Designing a minibinder against a halobacterial output domain

A tryptophan sits on one strand of the target, a halobacterial output domain-containing protein from Halobacteria. Around it lie small hydrophobic residues, several charged side chains and a largely polar loop. The binder is a helical protein of 75 residues. All structures and binding outcomes here come from computation, and none is measured.

Target sequence: MSETVESQFTVRDIVNDDIWLKDLNRGLTVAVEATSPHYTAEIRQKISDLSTGDTITAELESQNQLRTIWVFDDVEVETEGTAHRATV

Starting binder: SEIERLLETLVRVYEEYAGSSLDEIIDHLAAAFREVYPRVDADAARRAIRAAFEEAPGDPDRALKVALAGLENLV

Predicted structure:
């Protein structure tokens, strides 16, 4: 049984096949899989546009019982990080 | 990046001690993380790592990823 969470996150790092997020509401760090056979083309494009330092709103679905590994159900960039001129 | 360096460190430690008991592997992984974050409680670090290996038995790459996420929540 998977669990879903919607929150705001900062993209801490993108390492190999993982996007590491810090949950701005709960303070937790999670790893989200950057690739999945279940991602739509729309989600894959949004994931490819993410950069370290971005603030995002995302809906996540858990992939493990400890709720530390997730996949995106949806993602939107709210504020672009240091690679862009926008700030929060 | 910090996450990348931490994960690489945990992978190196795991590979170095992979022939040891699980308890020894956990001790070495916790010690390695605490060299970066010395204020993290030793017992809490060991518990987070153990939970990860118990969830992903026989899959060390997944176990280390889960462990790092749990350890980061202690920082």
């Amino acid at each position: 049984m998977s669990e879903t969470v919607e929150s705001q996150f900062t993209v801490r790092d993108i390492v190999n096949d993982d996007i590491w997020l810090k949950d701005l509401n709960r303070g937790l760090t999670v790893a989200v899989e950057a690739t999945s056979p279940h991602y739509t083309a729309e989600i894959r494009q949004k994931i490819s546009d993410l950069s370290t330092g971005d603030t995002i709103t995302a809906e996540l679905e858990s992939q493990n019982q400890l709720r530390t590994i997730w996949v995106f159900d949806d993602v939107e960039v709210e504020t672009e990080g240091t690679a862009h001129r926008a700030t929060v | 990046s910090e996450i990348e360096r931490l994960l690489e460190t945990l992978v190196r430690v795991y590979e170095e001690y992979a022939g040891s008991s699980l308890d020894e592997i956990i001790d070495h992984l916790a010690a390695a993380f605490r060299e970066v974050y010395p204020r993290v409680d030793a017992d809490a670090a060991r518990r987070a790592i153990r939970a990860a290996f118990e969830e992903a038995p026989g899959d060390p790459d997944r176990a280390l990823k889960v462990a790092l996420a749990g350890l980061e929540n202690l920082v």

In the starting model, the binder's first and fourth helices meet the tryptophan, W20, and its third helix reaches target loop residues N64 to L66. Each candidate carries one mutation and is compared with the template, the best design up to that point.

What comes of A to V at position 69, in the fourth helix? The modelled interface improves, and this candidate becomes the template. Valine touches target W20 and T68, as alanine does, and binder N73 gains a side contact with target T29. The two extra methyl groups probably fill the space beside the tryptophan better.

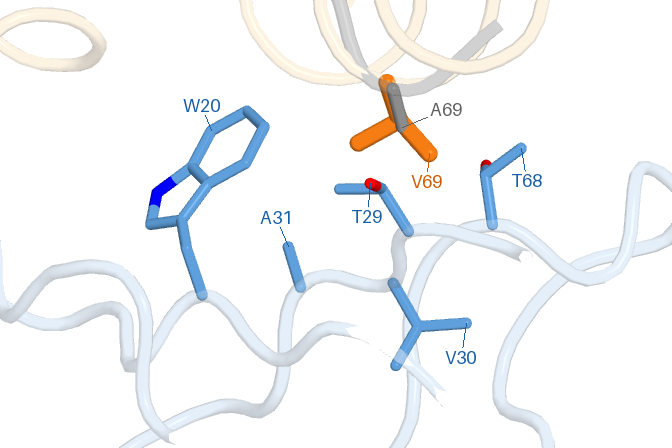
A to V at position 69 near target W20, T29 and T68, with the old side chain gray, the new one orange and target residues blue. Only one of the repeated predictions is pictured each time, with dashes for its possible hydrogen bonds; the description keeps to bonds found in a majority of the models.

And N to K at position 73, further along that helix? Computed binding goes down sharply. Asparagine rests against target L28 and T29 and hydrogen-bonds to the T29 backbone, whereas lysine keeps only L28. A short amide seems better placed to meet this strand than a long, flexible amine.

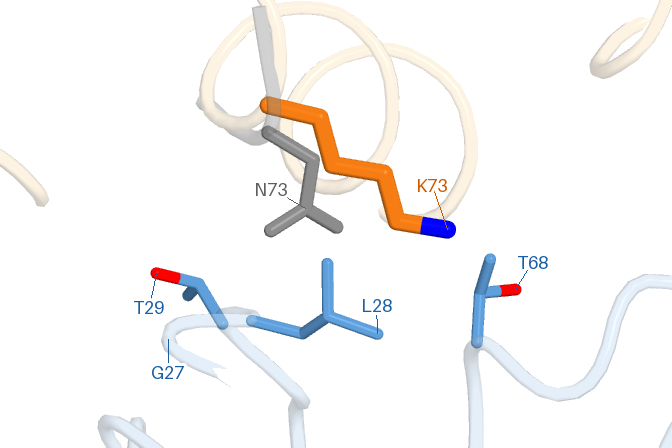
N to K at position 73, with target G27, L28, T29 and T68.

How does E to W at position 55, in the third helix, fare? The modelled interface deteriorates. Glutamate touches target N64 and L66 and hydrogen-bonds to N64 and the backbone of Q65 and L66. Tryptophan merely leans on N64. Binder R62 gains a salt bridge to target E33 while binder E2 loses one to target R12, but the missing loop hydrogen bonds are the likelier cause.

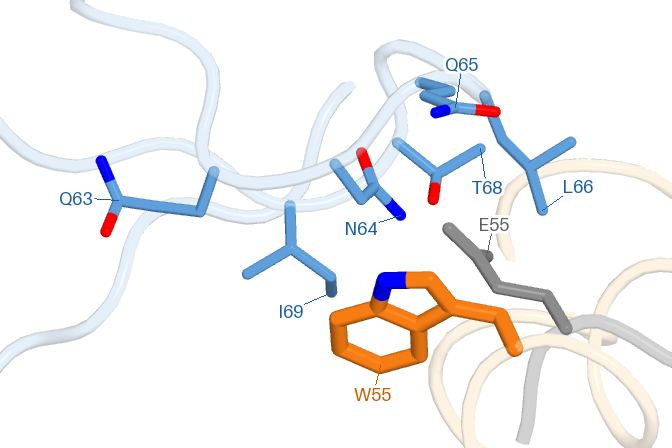
E to W at position 55, beside the target loop from Q63 to L66.

Does E to R at position 35 make a difference? Computed binding stays about level, so the template is unchanged. Neither side chain makes lasting contact with the target from this spot on the second helix, which presumably explains why reversing the charge matters so little.

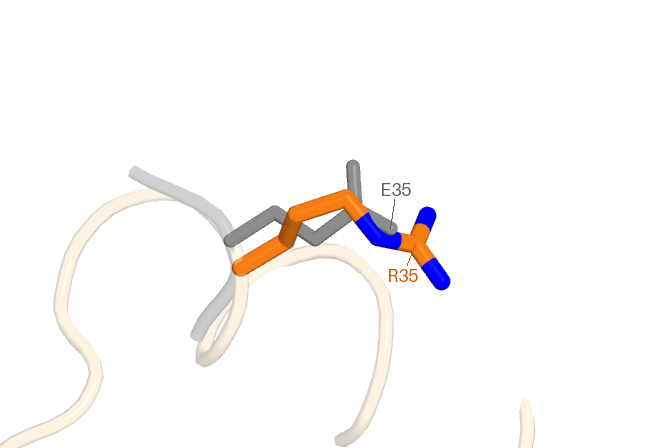
E to R at position 35, with no target residue close enough to draw.

What about L to V at position 68, in the fourth helix? Computed binding goes down. Both residues touch target W20, but valine is shorter, and the contacts around it shift. Binder R62 and K65 gain contacts, while binder A51, E55 and E72 lose links to target L66, N64 and T29, respectively. The binder may have to settle differently to reach the ring.

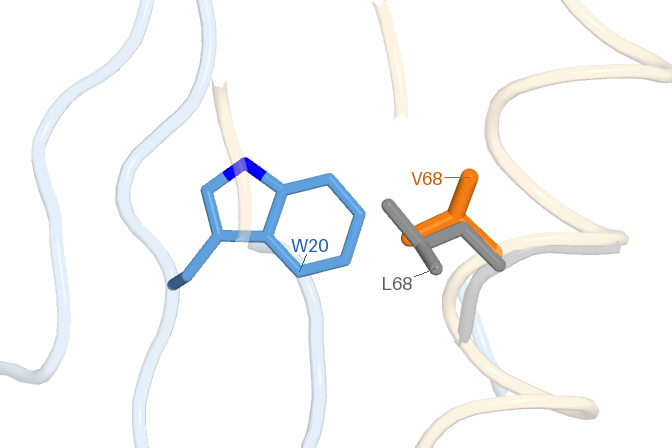
L to V at position 68, against target W20.

What follows from E to P at position 4, at the start of the first helix? The modelled interface improves, making this the new template. Glutamate touches only target V15, while proline touches D13 too, although binder E2 loses its salt bridge to target R12 and binder I3 lets go of D13. Proline suits a helix's first turn, and removing a negative charge near an aspartate may also help.

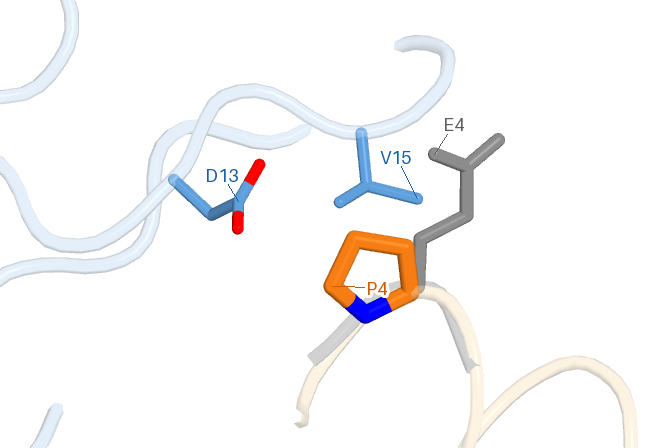
E to P at position 4, with target D13 and V15.

How about E to M at position 72, in the fourth helix? The modelled interface holds steady, and the glutamate stays. Methionine keeps the contact with target T29 but gives up the salt bridge to target R12, which also loses touch with binder I3. That charge pair appears dispensable, perhaps because water competes for it.

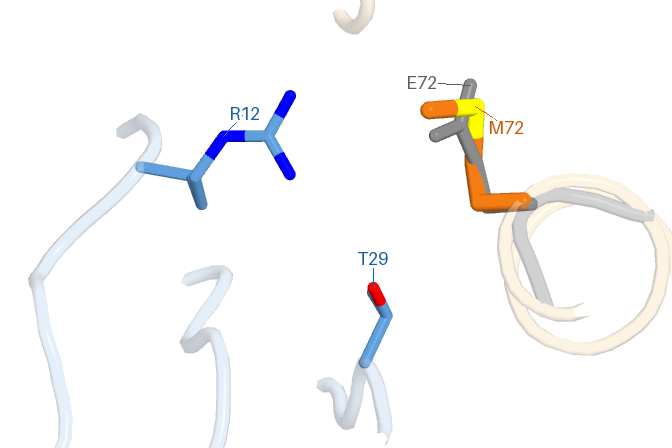
E to M at position 72, with target R12 and T29.

What does V to S at position 66, in the same helix, do? Computed binding goes up greatly, and the template takes on the serine. It keeps valine's contact with target I69 and adds a hydrogen bond to target T68. Binder R62 now reaches target I69 and the Q63 backbone, and binder K65 reaches target A31. A small side chain with a hydroxyl plausibly lets the helix sit closer while supplying a polar partner for the threonine.

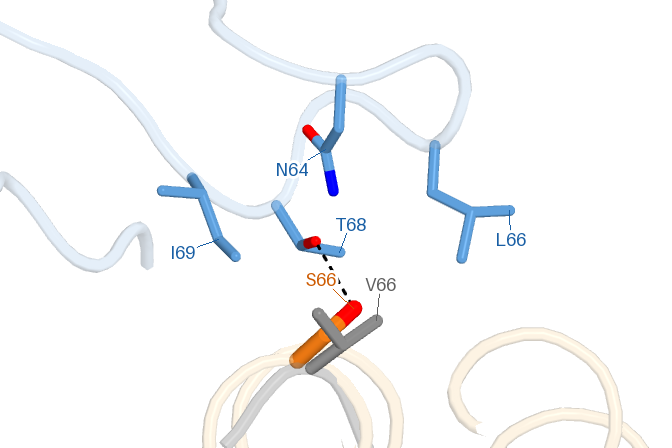
V to S at position 66, with target N64, L66, T68 and I69.

Does A to E at position 51, in the third helix, matter? Computed binding hardly moves, and alanine remains. Either residue touches target L66, and no other contacts change. There is apparently room for a longer side chain, but the carboxylate finds no partner.

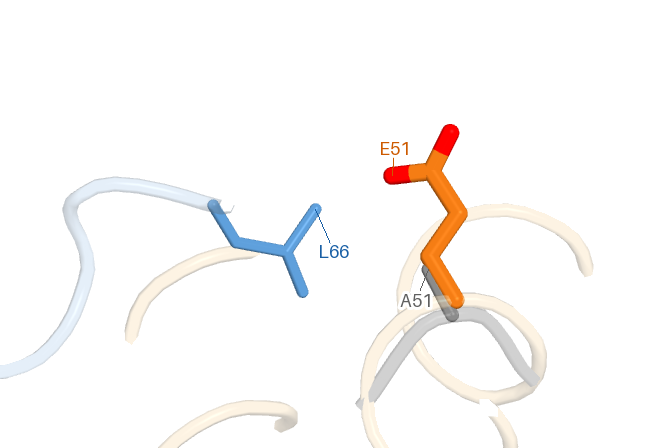
A to E at position 51, beside target L66.

What happens with V to N at position 69? The modelled interface deteriorates badly. In the current template, valine touches target V30 and A31 as well as W20 and T68. Asparagine loses the first two, though it adds a hydrogen bond to the target T29 backbone, and binder R62 loses its links to target E33 and Q63. One hydrogen bond probably cannot repay the cost of burying an amide in this hydrophobic patch.

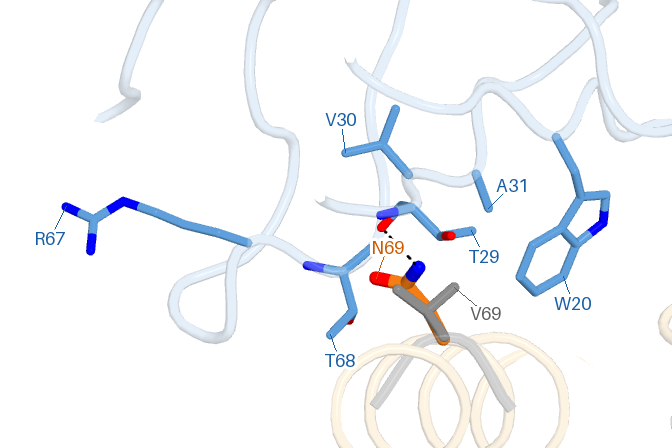
V to N at position 69, among target W20, T29, V30, A31 and T68.

And L to M at position 68? The modelled interface is about as good as before, so leucine is kept. Methionine also lies against target W20, and binder L7 joins it there, while binder R62 loses target E33 and binder V69 loses target V30. Taken with the valine result, this suggests that the position needs hydrophobic reach more than one exact shape.

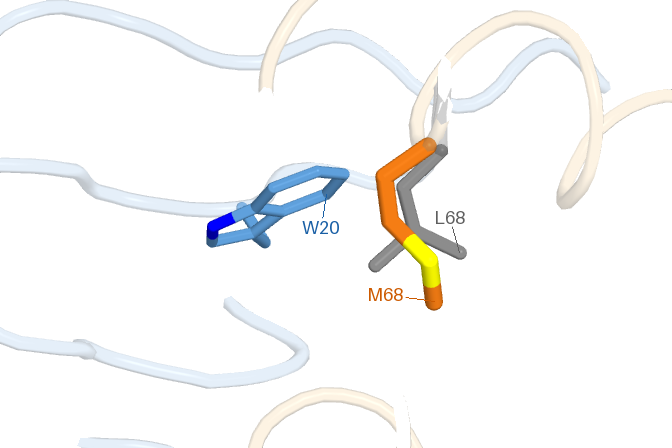
L to M at position 68, against target W20.

Where does K to F at position 65, in the fourth helix, lead? Computed binding goes down steeply. Lysine lies along target D18, A31 and I69 and forms salt bridges with D18 and E33. Phenylalanine touches those first three and adds target W20, but makes neither bridge. Binder R62 also loses target E33 and Q63, and binder I3 loses target R12. This acidic patch seems to need a positive charge more than extra hydrophobic surface.

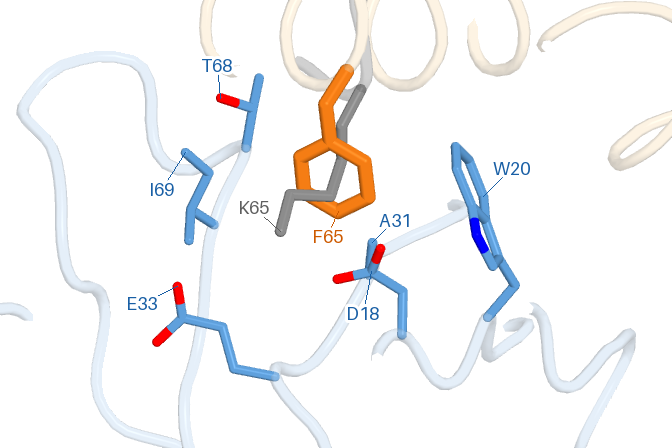
K to F at position 65, with target D18, W20, A31, E33 and I69.

What is the effect of S to P at position 1, ahead of the first helix? The modelled interface deteriorates. Serine hydrogen-bonds to target D13, whereas proline has no stable contact. Binder I3 picks up D13, but binder V69 slips away from target V30 and A31. The serine may help hold this end of the chain in place.

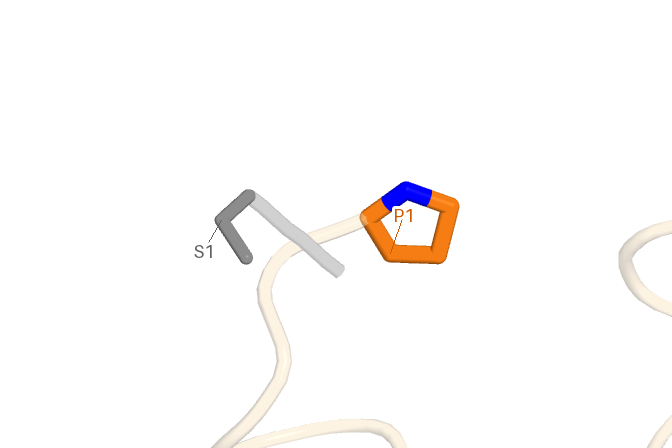
S to P at position 1, with the old binder laid onto the new pose and no target residue close enough to draw.

How does E to K at position 55 turn out? Computed binding goes down by a wide margin. Lysine still touches target L66 and hydrogen-bonds to Q65, but glutamate's bonds to N64 and the loop backbone disappear. Binder K65 also loses target E33, and binder V69 loses target V30 and A31. The loop likely offers hydrogen-bond donors, which a carboxylate can accept and lysine's amine cannot.

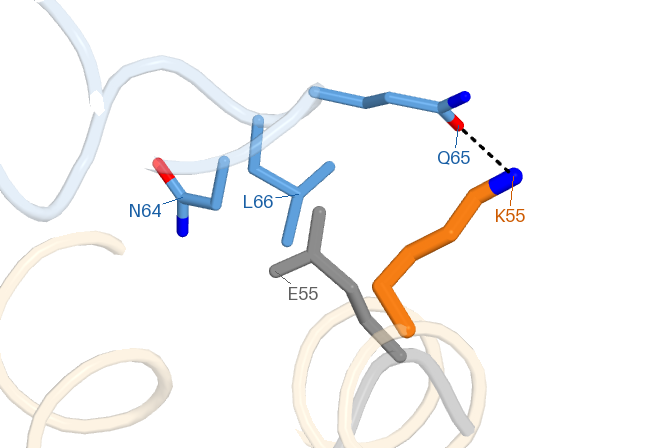
E to K at position 55, with target N64, Q65 and L66.

What about S to L at position 66? The modelled interface deteriorates severely. Leucine touches target I69 but cannot hydrogen-bond to T68. Binder R62 loses target E33, Q63 and I69, while binder S1 gains only a contact with target D13. As with valine, a larger nonpolar side chain probably crowds this spot and leaves the threonine without a partner.

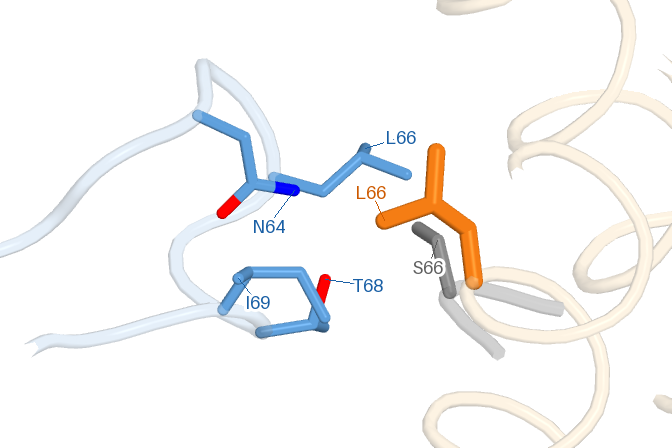
S to L at position 66, with target N64, L66, T68 and I69.

What does I to T at position 3, in the first helix, bring? Computed binding goes down a long way. Isoleucine spans target R12 and W20, but threonine reaches only W20. Binder K65 gains contact with that ring, and binder V69 loses target V30 and A31. The smaller, more polar residue likely loosens the hydrophobic cluster around the tryptophan.

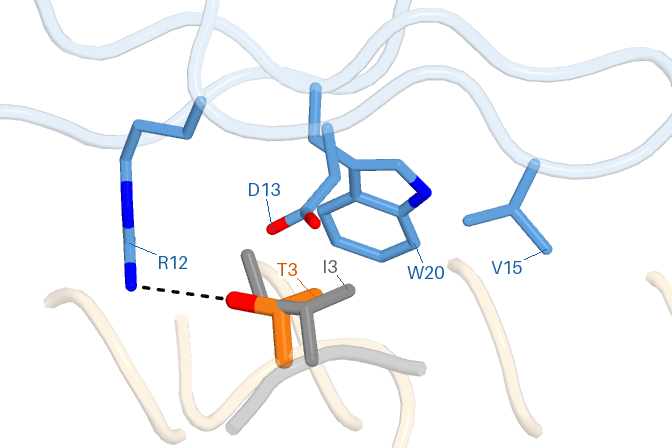
I to T at position 3, with target R12, D13, V15 and W20.

And E to D at position 55? Computed binding is essentially unchanged, and the template stands. Aspartate keeps the hydrogen bond to target N64 and the contact with L66, but loses the backbone bonds, and binder V69 loses target A31. Since tryptophan and lysine both lack the N64 bond, an acid that can reach N64 looks more important than the backbone bonds.

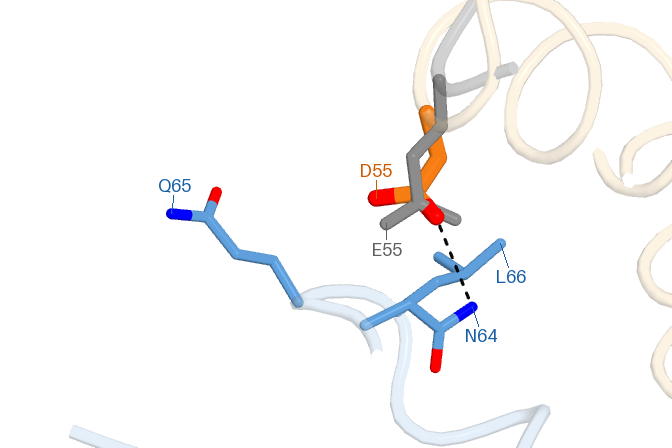
E to D at position 55, with target N64, Q65 and L66.

The best design overall carries three mutations: E to P at position 4, V to S at position 66 and A to V at position 69. Its computed binding is far above that of the start, and its interface is predicted with confidence.

Final binder: SEIPRLLETLVRVYEEYAGSSLDEIIDHLAAAFREVYPRVDADAARRAIRAAFEEAPGDPDRALKSALVGLENLV

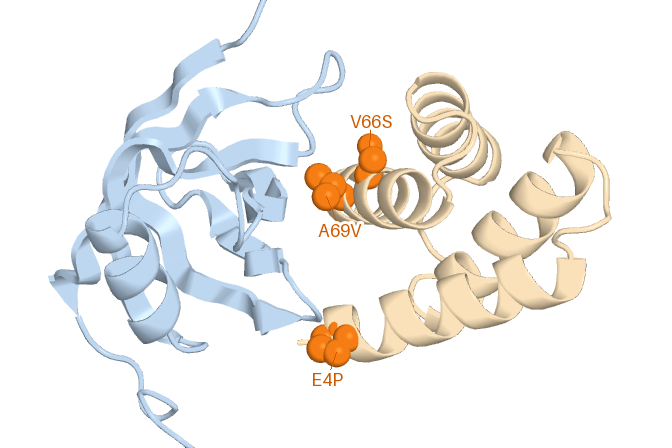
The final complex, with the target pale blue, the binder pale orange and side chains that differ from the start as orange spheres.

So what does this target want from a binder? The predictions favor a hydrophobic cluster around target W20, made of isoleucine at binder position 3, leucine or methionine at 68, and valine at 69. Around that cluster they favor lysine at 65 for target D18 and E33, serine at 66 for target T68, an acid at 55 for target N64, and asparagine at 73 for the target T29 backbone. Binder R62, never mutated here, adds links to target E33, Q63 and I69. At the start of the binder, serine at 1 and proline at 4 suit target D13 and V15.

Binder positions 35, 51 and 72 tolerate the substitutions tried, with no predicted gain. The models argue against polar residues at 3 or 69, a shorter side chain at 68, hydrophobic bulk at 66, lysine at 55 or 73, aromatic rings at 55 or 65, and proline at 1.